# Mutating a minibinder against PTS lactose/cellobiose transporter subunit IIA

The binder covered a long, helical face of PTS lactose/cellobiose transporter subunit IIA, where leucines, methionines and isoleucines lie among charged and polar side chains. All structures and binding effects described here are a prediction model's estimates, presumably reasonable but never measured.

Target sequence: MGEKVNEEQEKLNRDDLNEISMQVILHAGNAREQLLNILDKLADPVFDQATIEADFNKAKKELNEAHSKQTAMIQKEAEGEFIPYSVLFVHSQDTLMTIQSELLMTEKMIKIVRSLRNG

Starting binder sequence: SIVAIAFAITDQIVAKGANKASSKRLADNTLSEKKKEIWLKVLEKQAKQWRQRIQKVVLLMKQNGFSDDDILEFLKSQDDLVN

Predicted structure:
Amino acid sequence: MGEKVNEEQEKLNRDDLNEISMQVILHAGNAREQLLNILDKLADPVFDQATIEADFNKAKKELNEAHSKQTAMIQKEAEGEFIPYSVLFVHSQDTLMTIQSELLMTEKMIKIVRSLRNG
Amino acid sequence: SIVAIAFAITDQIVAKGANKASSKRLADNTLSEKKKEIWLKVLEKQAKQWRQRIQKVVLLMKQNGFSDDDILEFLKSQDDLVN
């Protein structure tokens, strides 16, 4: 009886965790699409700073959404809620970290290309 | 051409990373078969986006006067991330 109740609660928590993990992956993928668009625009002979900045802001917004969902889960664990192990959640964390790195690298590439054209 | 060589190397790097991610997923007994199918589609999309990123960076490097050795060093750094 107690183990069945614990197993049902663990399953519900894992389903919630997996749903949030998929949302993080979705937002990270959307951010990555914006970063890919920026790389194409950096290669364009016409440097359109305004559209590049708009795409970068869209990527940041998507990344912030992903961070918010992950932070909410971390806060629940800090408040004592049992968060079970999930490979999907670990993957979502790894995905978020790699996109964060790609966003920072893309920001630097924007600055470098802008400098080369101004200079 | 260095771009053709770089794209071939990129395919090998991305294929290696995709195989490792698939092997990790197959070891996870907590996923239903429906969720495993969705998981494979996620991994396929991520591999495609990663290939596109490496390819676009290579083209930008070539366009902006980076040497062939610089481009190969960049690819080495991406390969190291998979290992």

The 83-residue binder laid its second helix along this face. The helix began near target M22 and L88, passed R32 and L36, and ended by A43 and L116. Each step mutated the reference, meaning the best binder up to that point, and was compared with it. The starting design was the first reference.

## Step 1: W39H

Binder W39, early in helix 2, rested against target L88 and H91. With histidine in its place, predicted affinity decreased sharply. The variant could not be placed reliably on the target, perhaps because the smaller, more polar ring covered this patch poorly.

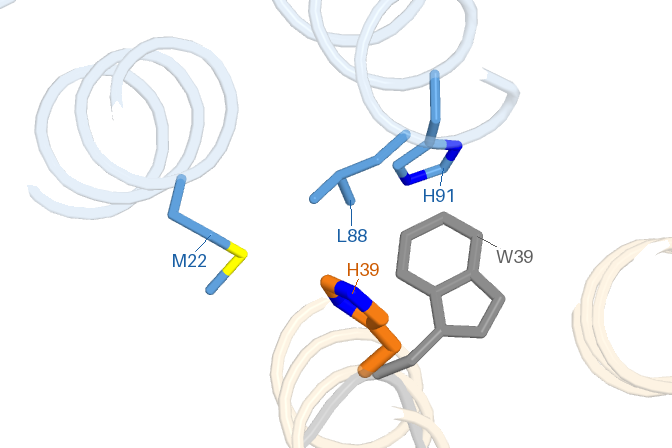
W39H laid onto the reference pose, with the old side chain gray, the new one orange, and target M22, L88 and H91 blue. In every panel, a dashed line is a polar contact in that particular model; some don't hold up in repeat predictions, and the text doesn't count them.

## Step 2: V42M and K56Q

Both mutations fell in helix 2, where V42 touched target M22 and I25, and K56 lay across target L36 and L39 to form a salt bridge with D40. The variant was a far poorer predicted binder. Its docking was uncertain. Glutamine cannot make that salt bridge and methionine needs more room than valine, so either could have been responsible.

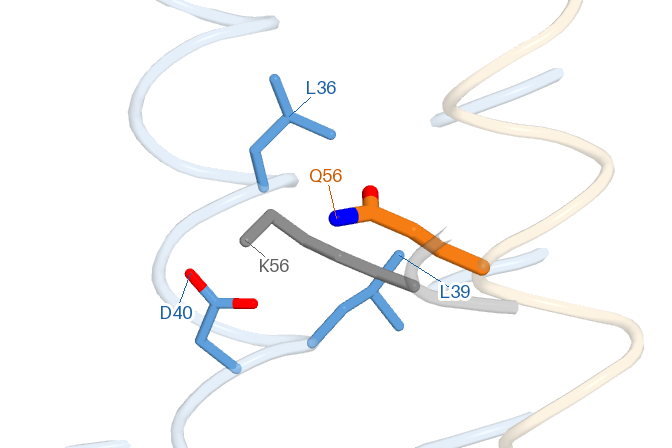
K56Q with target L36, L39 and D40.

## Step 3: R53W

Tryptophan replaced R53, which sat midway along helix 2 and contacted only target E102. Computed binding went up substantially, and the variant became the reference. W53 packed against target L36, L39, E102 and M105 and hydrogen-bonded to T106. Its broad ring probably suited this largely nonpolar pocket better than a charged group did. Elsewhere, binder K24 gained contact with target V87, while binder Q46 lost its hydrogen bond to T95.

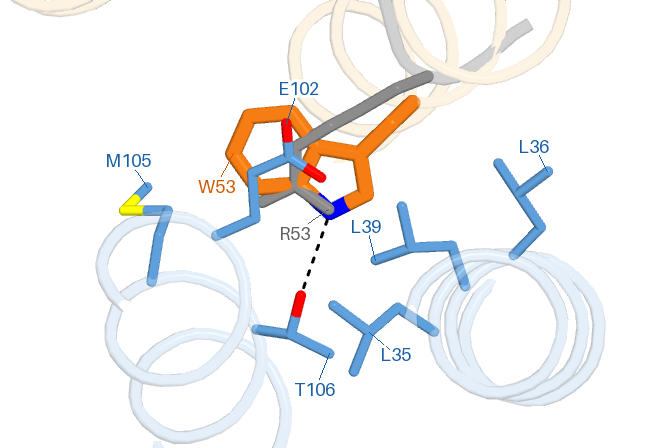
R53W among target L36, L39, E102, M105 and T106.

## Step 4: Q46R and W53F

Binder Q46, which touched target I25 and made a backbone hydrogen bond to R32, became arginine, while the pocket-filling W53 became phenylalanine. The pair underperformed heavily in silico. R46 added contact with target G29, and F53 reached L35 but lost M105 and T106. Repulsion from target R32 and the smaller ring were both plausible costs.

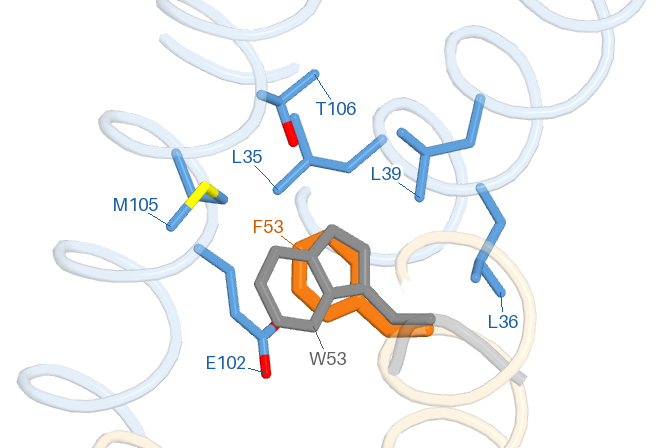
W53F with target L35, L36, L39, E102, M105 and T106.

## Step 5: Q63E and F74I

Binder Q63, late in helix 2, grazed target A43 and R117, and F74 in helix 3 leaned on target M105. Mutating both decreased predicted affinity greatly. E63 only brushed A43, and I74 had no lasting hold on the target. The shorter isoleucine may have left M105 less covered, although the added charge could also have mattered.

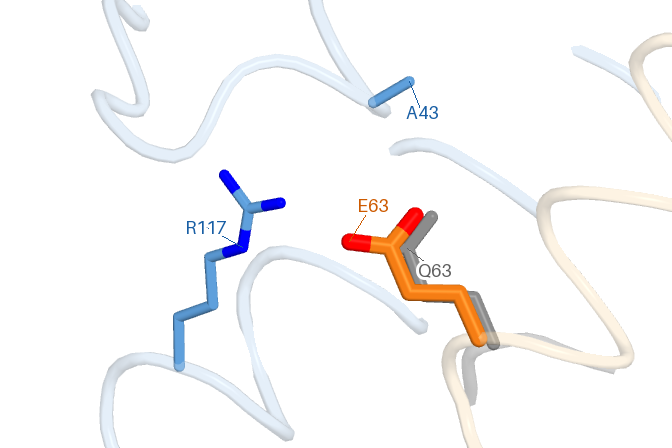
Q63E near target A43 and R117.

## Step 6: Q46F

Binder Q46, beside target I25 and R32, was changed alone to phenylalanine. Computed binding stayed about level, and the reference was kept. The ring met target A28, G29, R32, T95 and I99, and the backbone hydrogen bond survived. There was evidently room for bulk, but covering polar groups with a nonpolar ring may have offset the extra packing.

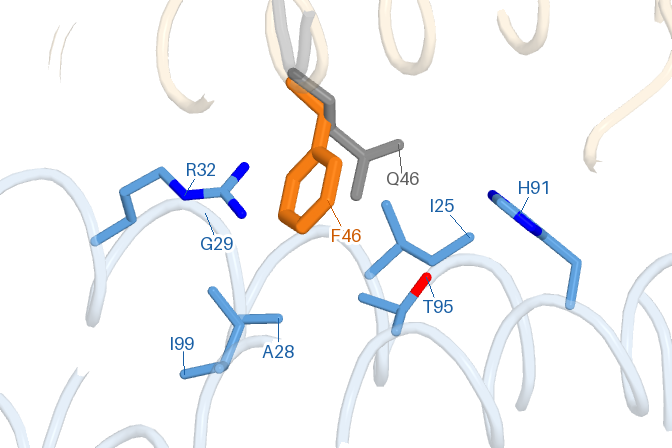
Q46F with target A28, G29, R32, T95 and I99.

## Step 7: L43I and Q46E

In helix 2, L43 lay against target H91, and Q46, a turn further on, against I25. With isoleucine and glutamate there, the design outperformed the reference in silico and replaced it. I43 made no stable contact, whereas E46 hydrogen-bonded to target H91 and T95 and kept its backbone bond to R32. A carboxylate probably suited these hydrogen-bond donors and the nearby arginine, though neither mutation was tested alone.

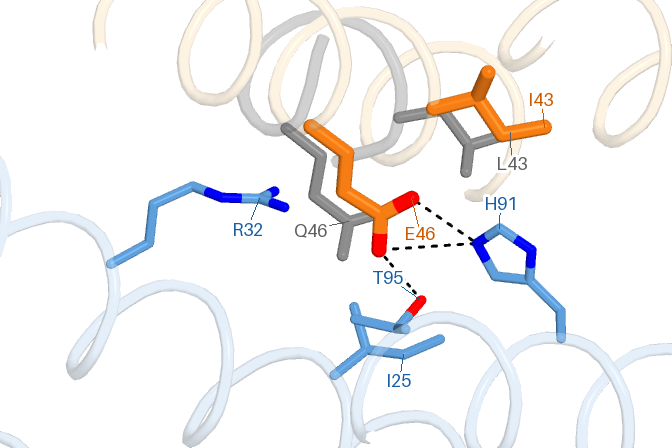
Q46E and L43I with target I25, R32, H91 and T95.

## Step 8: K35R and E46K

Binder K35, in slight contact with target D15, became arginine, and E46, the partner of target H91 and T95, became lysine. Computed binding went down steeply. R35 held no consistent contact, yet K46 was still modelled with hydrogen bonds to H91 and T95. The contacts therefore explained little, and positive charge near target R32 was a possible cause.

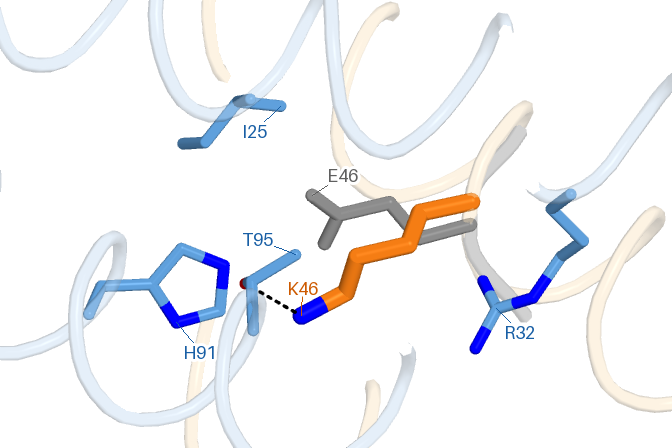
E46K with target I25, R32, H91 and T95.

## Step 9: K56R and Q63E

Binder K56 formed the salt bridge to target D40, and Q63 now hydrogen-bonded to the backbone of target A43. Arginine and glutamate at these positions made a poorer predicted binder. R56 preserved the lysine's packing and salt bridge, while E63 disengaged. Glutamate lacks glutamine's donor group for a backbone carbonyl, which may explain the loss, but a cost from arginine could not be excluded.

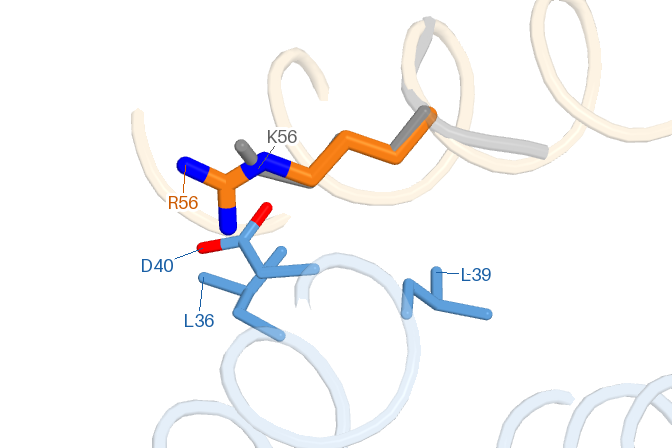
K56R beside target L36, L39 and D40.

## Step 10: E46K and L60Y

Lysine replaced binder E46, opposite target H91 and T95, and tyrosine replaced L60, which nestled among target L42, A43, M109 and V113. Predicted affinity decreased by a wide margin. No dependable model of the complex emerged. Both the charge reversal and a large, hydroxyl-bearing ring in a nonpolar site could have contributed.

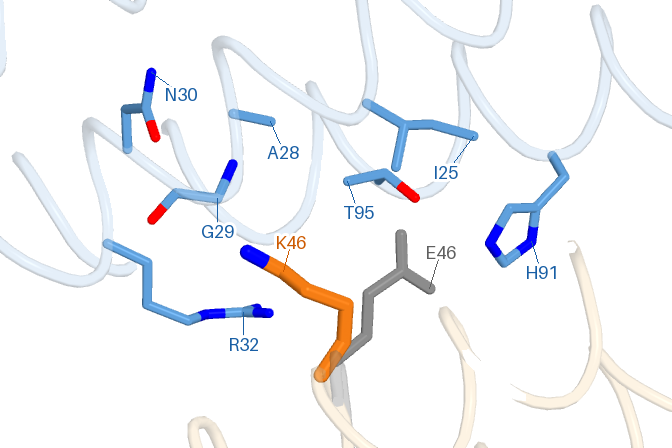
E46K laid onto the reference pose, near target G29, R32, H91 and T95.

## Step 11: W50N and K56I

Binder W50, in mid-helix 2, skimmed target R32, T98 and E102, while K56 paired with target D40. Changed to asparagine and isoleucine, they gave a design that underperformed severely in silico. Its position on the target was unresolved. Isoleucine necessarily gave up the salt bridge, and the tryptophan may have mattered more than its light contacts suggested.

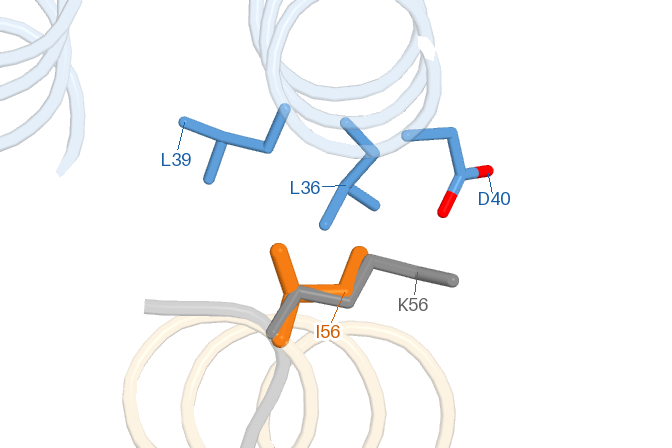
K56I with target L36, L39 and D40.

## Step 12: E46H and W53Y

Histidine took the place of binder E46, bonded to target H91 and T95, and tyrosine that of W53, bonded to target T106. Computed binding went down. H46 turned to target I25 and left both side-chain partners behind. Y53 hydrogen-bonded to T106 and the backbone of E102 but missed M105, so the new bonds apparently did not repay what was lost.

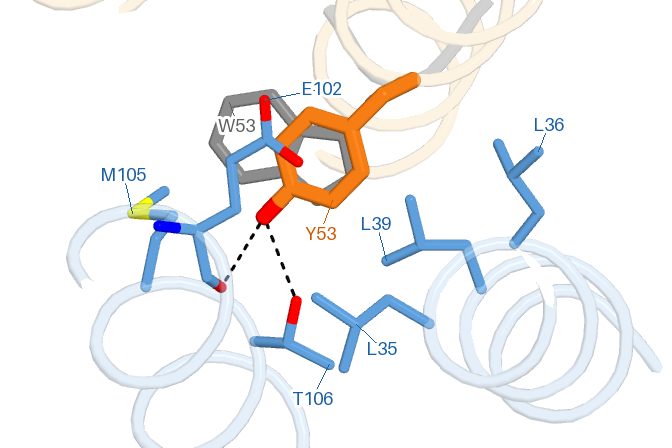
W53Y among target L35, L36, L39, E102, M105 and T106.

## Step 13: T30W and L31T

In the loop before helix 2, binder T30 rested on target R14, and L31 just reached N18. The double mutant was a poorer predicted binder. W30 lay against target N18 and L88 instead of R14, and T31 found no regular partner. The bulky ring may have disturbed the loop's fit, but the contacts gave no clear reason.

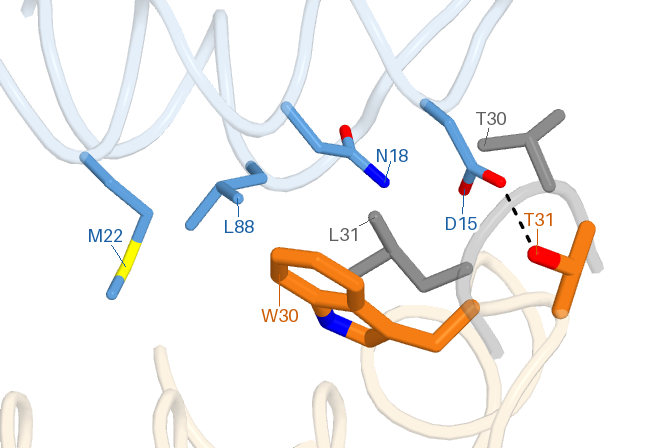
T30W and L31T with target D15, N18, M22 and L88, the old binder laid onto the new pose.

## Step 14: W53R

Binder W53, seated among target L36, L39, E102, M105 and T106, was returned to arginine. Predicted affinity decreased. R53 touched only E102, and binder F66 and F74 lost their respective contacts with target I112 and M105. This agreed with step 3 and suggested that the ring also helped seat neighbouring parts of the binder.

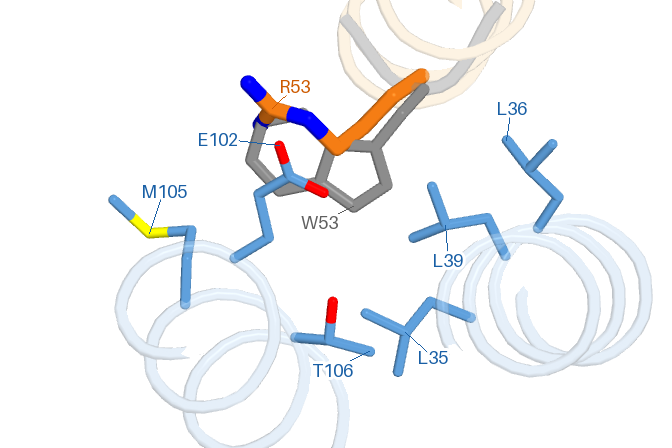
W53R with target L36, L39, E102, M105 and T106.

## Step 15: R25S

Serine replaced R25, a helix 1 residue without a persistent target contact. The variant performed about equally in silico and was not carried forward. S25 lightly touched target V87, while binder K24 let go of it. This peripheral position seemed to contribute little.

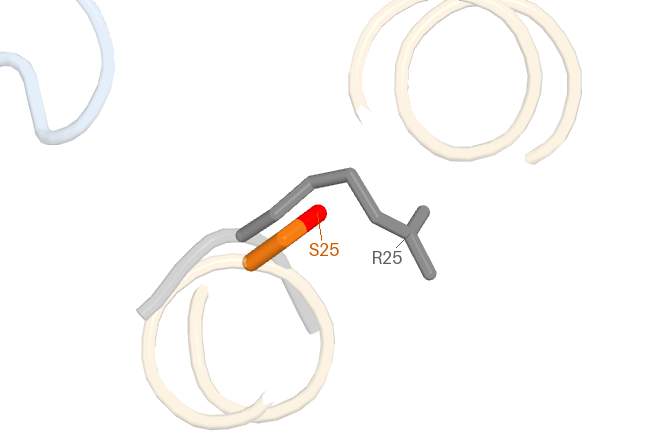
R25S, with no target residue close enough to be drawn.

## Step 16: W50Y and W53F

Two binder tryptophans became smaller aromatics: W50, at the fringe of target R32, T98 and E102, and W53, in the pocket by L36 and M105. Predicted affinity was essentially unchanged, so the reference stood. Y50 made the same light contacts, and F53 kept the packing, M105 included, without the T106 hydrogen bond. Aromatic packing thus appeared more important than that bond, casting suspicion on Q46R in step 4, although the backgrounds differed.

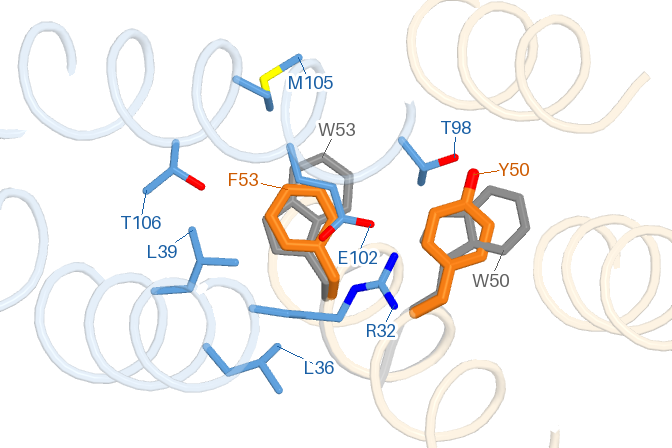
W53F and W50Y with target R32, L36, L39, T98, E102 and M105.

## Step 17: K35T and I38W

Near the start of helix 2, K35 and I38 made only glancing contact with target D15 and M22, respectively. With threonine and tryptophan there, predicted affinity increased, and both mutations entered the reference. T35 settled against target M22, and W38 spread over M22, I25, L26 and L88. Fuller burial of this hydrophobic patch was the likely benefit, though each mutation's share was unknown.

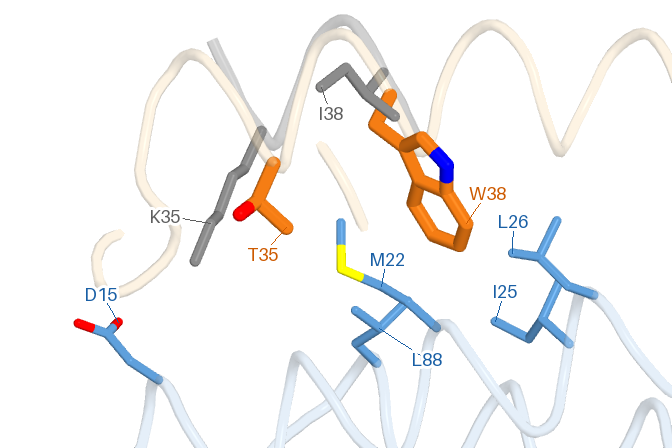
I38W and K35T with target D15, M22, I25, L26 and L88.

## Step 18: D28L and K56M

Binder D28, a loop residue against target V87, became leucine, and K56, still paired with target D40, became methionine. Computed binding went down markedly. L28 came away from the target, and M56 touched L39 and D40 but lost L36 and the salt bridge. Binder T30 also lost target R14, so a shifted loop may have compounded the missing charge.

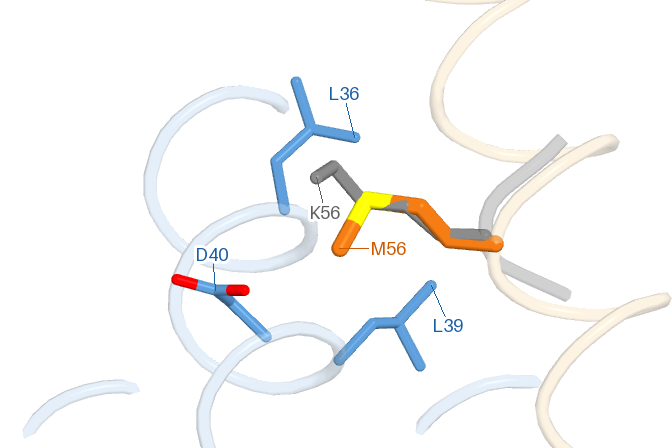
K56M beside target L36, L39 and D40.

## Step 19: L60F

Late in helix 2, L60 now contacted target L39, L42, A43 and M109. Phenylalanine there gave a comparable predicted binder and was not adopted. F60 kept M109 but moved toward target I112 and V113, and binder W53 lost its hydrogen bond to T106. One set of nonpolar contacts seemed to have been traded for another.

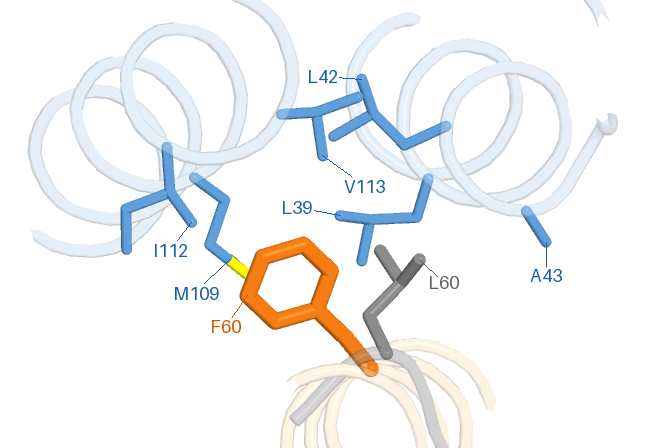
L60F among target L39, L42, A43, M109, I112 and V113.

## The final design and what the target favored

The best design was the reference from step 17. It carried K35T, I38W, L43I, Q46E and R53W, had a confidently modelled interface, and was a far better predicted binder than the start.

Final binder sequence: SIVAIAFAITDQIVAKGANKASSKRLADNTLSEKTKEWWLKVIEKEAKQWRQWIQKVVLLMKQNGFSDDDILEFLKSQDDLVN

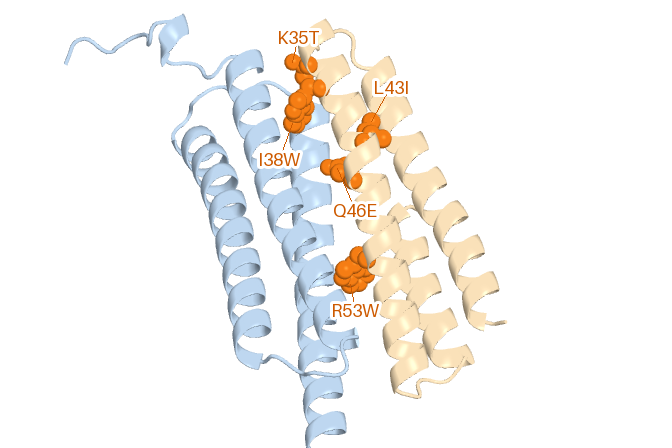
The whole final complex, with the target pale blue, the binder pale orange, and side chains that differ from the start as orange spheres.

The predictions favored a binder whose second helix covered the target's hydrophobic patches and matched the polar groups between them. The clearest preference was for an aromatic ring at binder position 53, against target L36, L39 and M105. Tryptophan beat arginine in both directions, and phenylalanine served about as well alongside Y50. Around target M22 and L88, the predictions favored binder W39 and the T35 and W38 pair. Binder position 60 accepted either leucine or phenylalanine.

Among polar contacts, they favored binder E46, introduced with I43, facing target H91 and T95, and binder K56 facing target D40. Every variant with lysine or arginine at 46, or a neutral residue at 56, was a far poorer predicted binder, although each carried a second mutation. With the same caveat, they argued for keeping binder Q63, F74 and the loop before helix 2. The main things to avoid were positive charge at 46, loss of charge at 56, histidine at 39 and arginine at 53.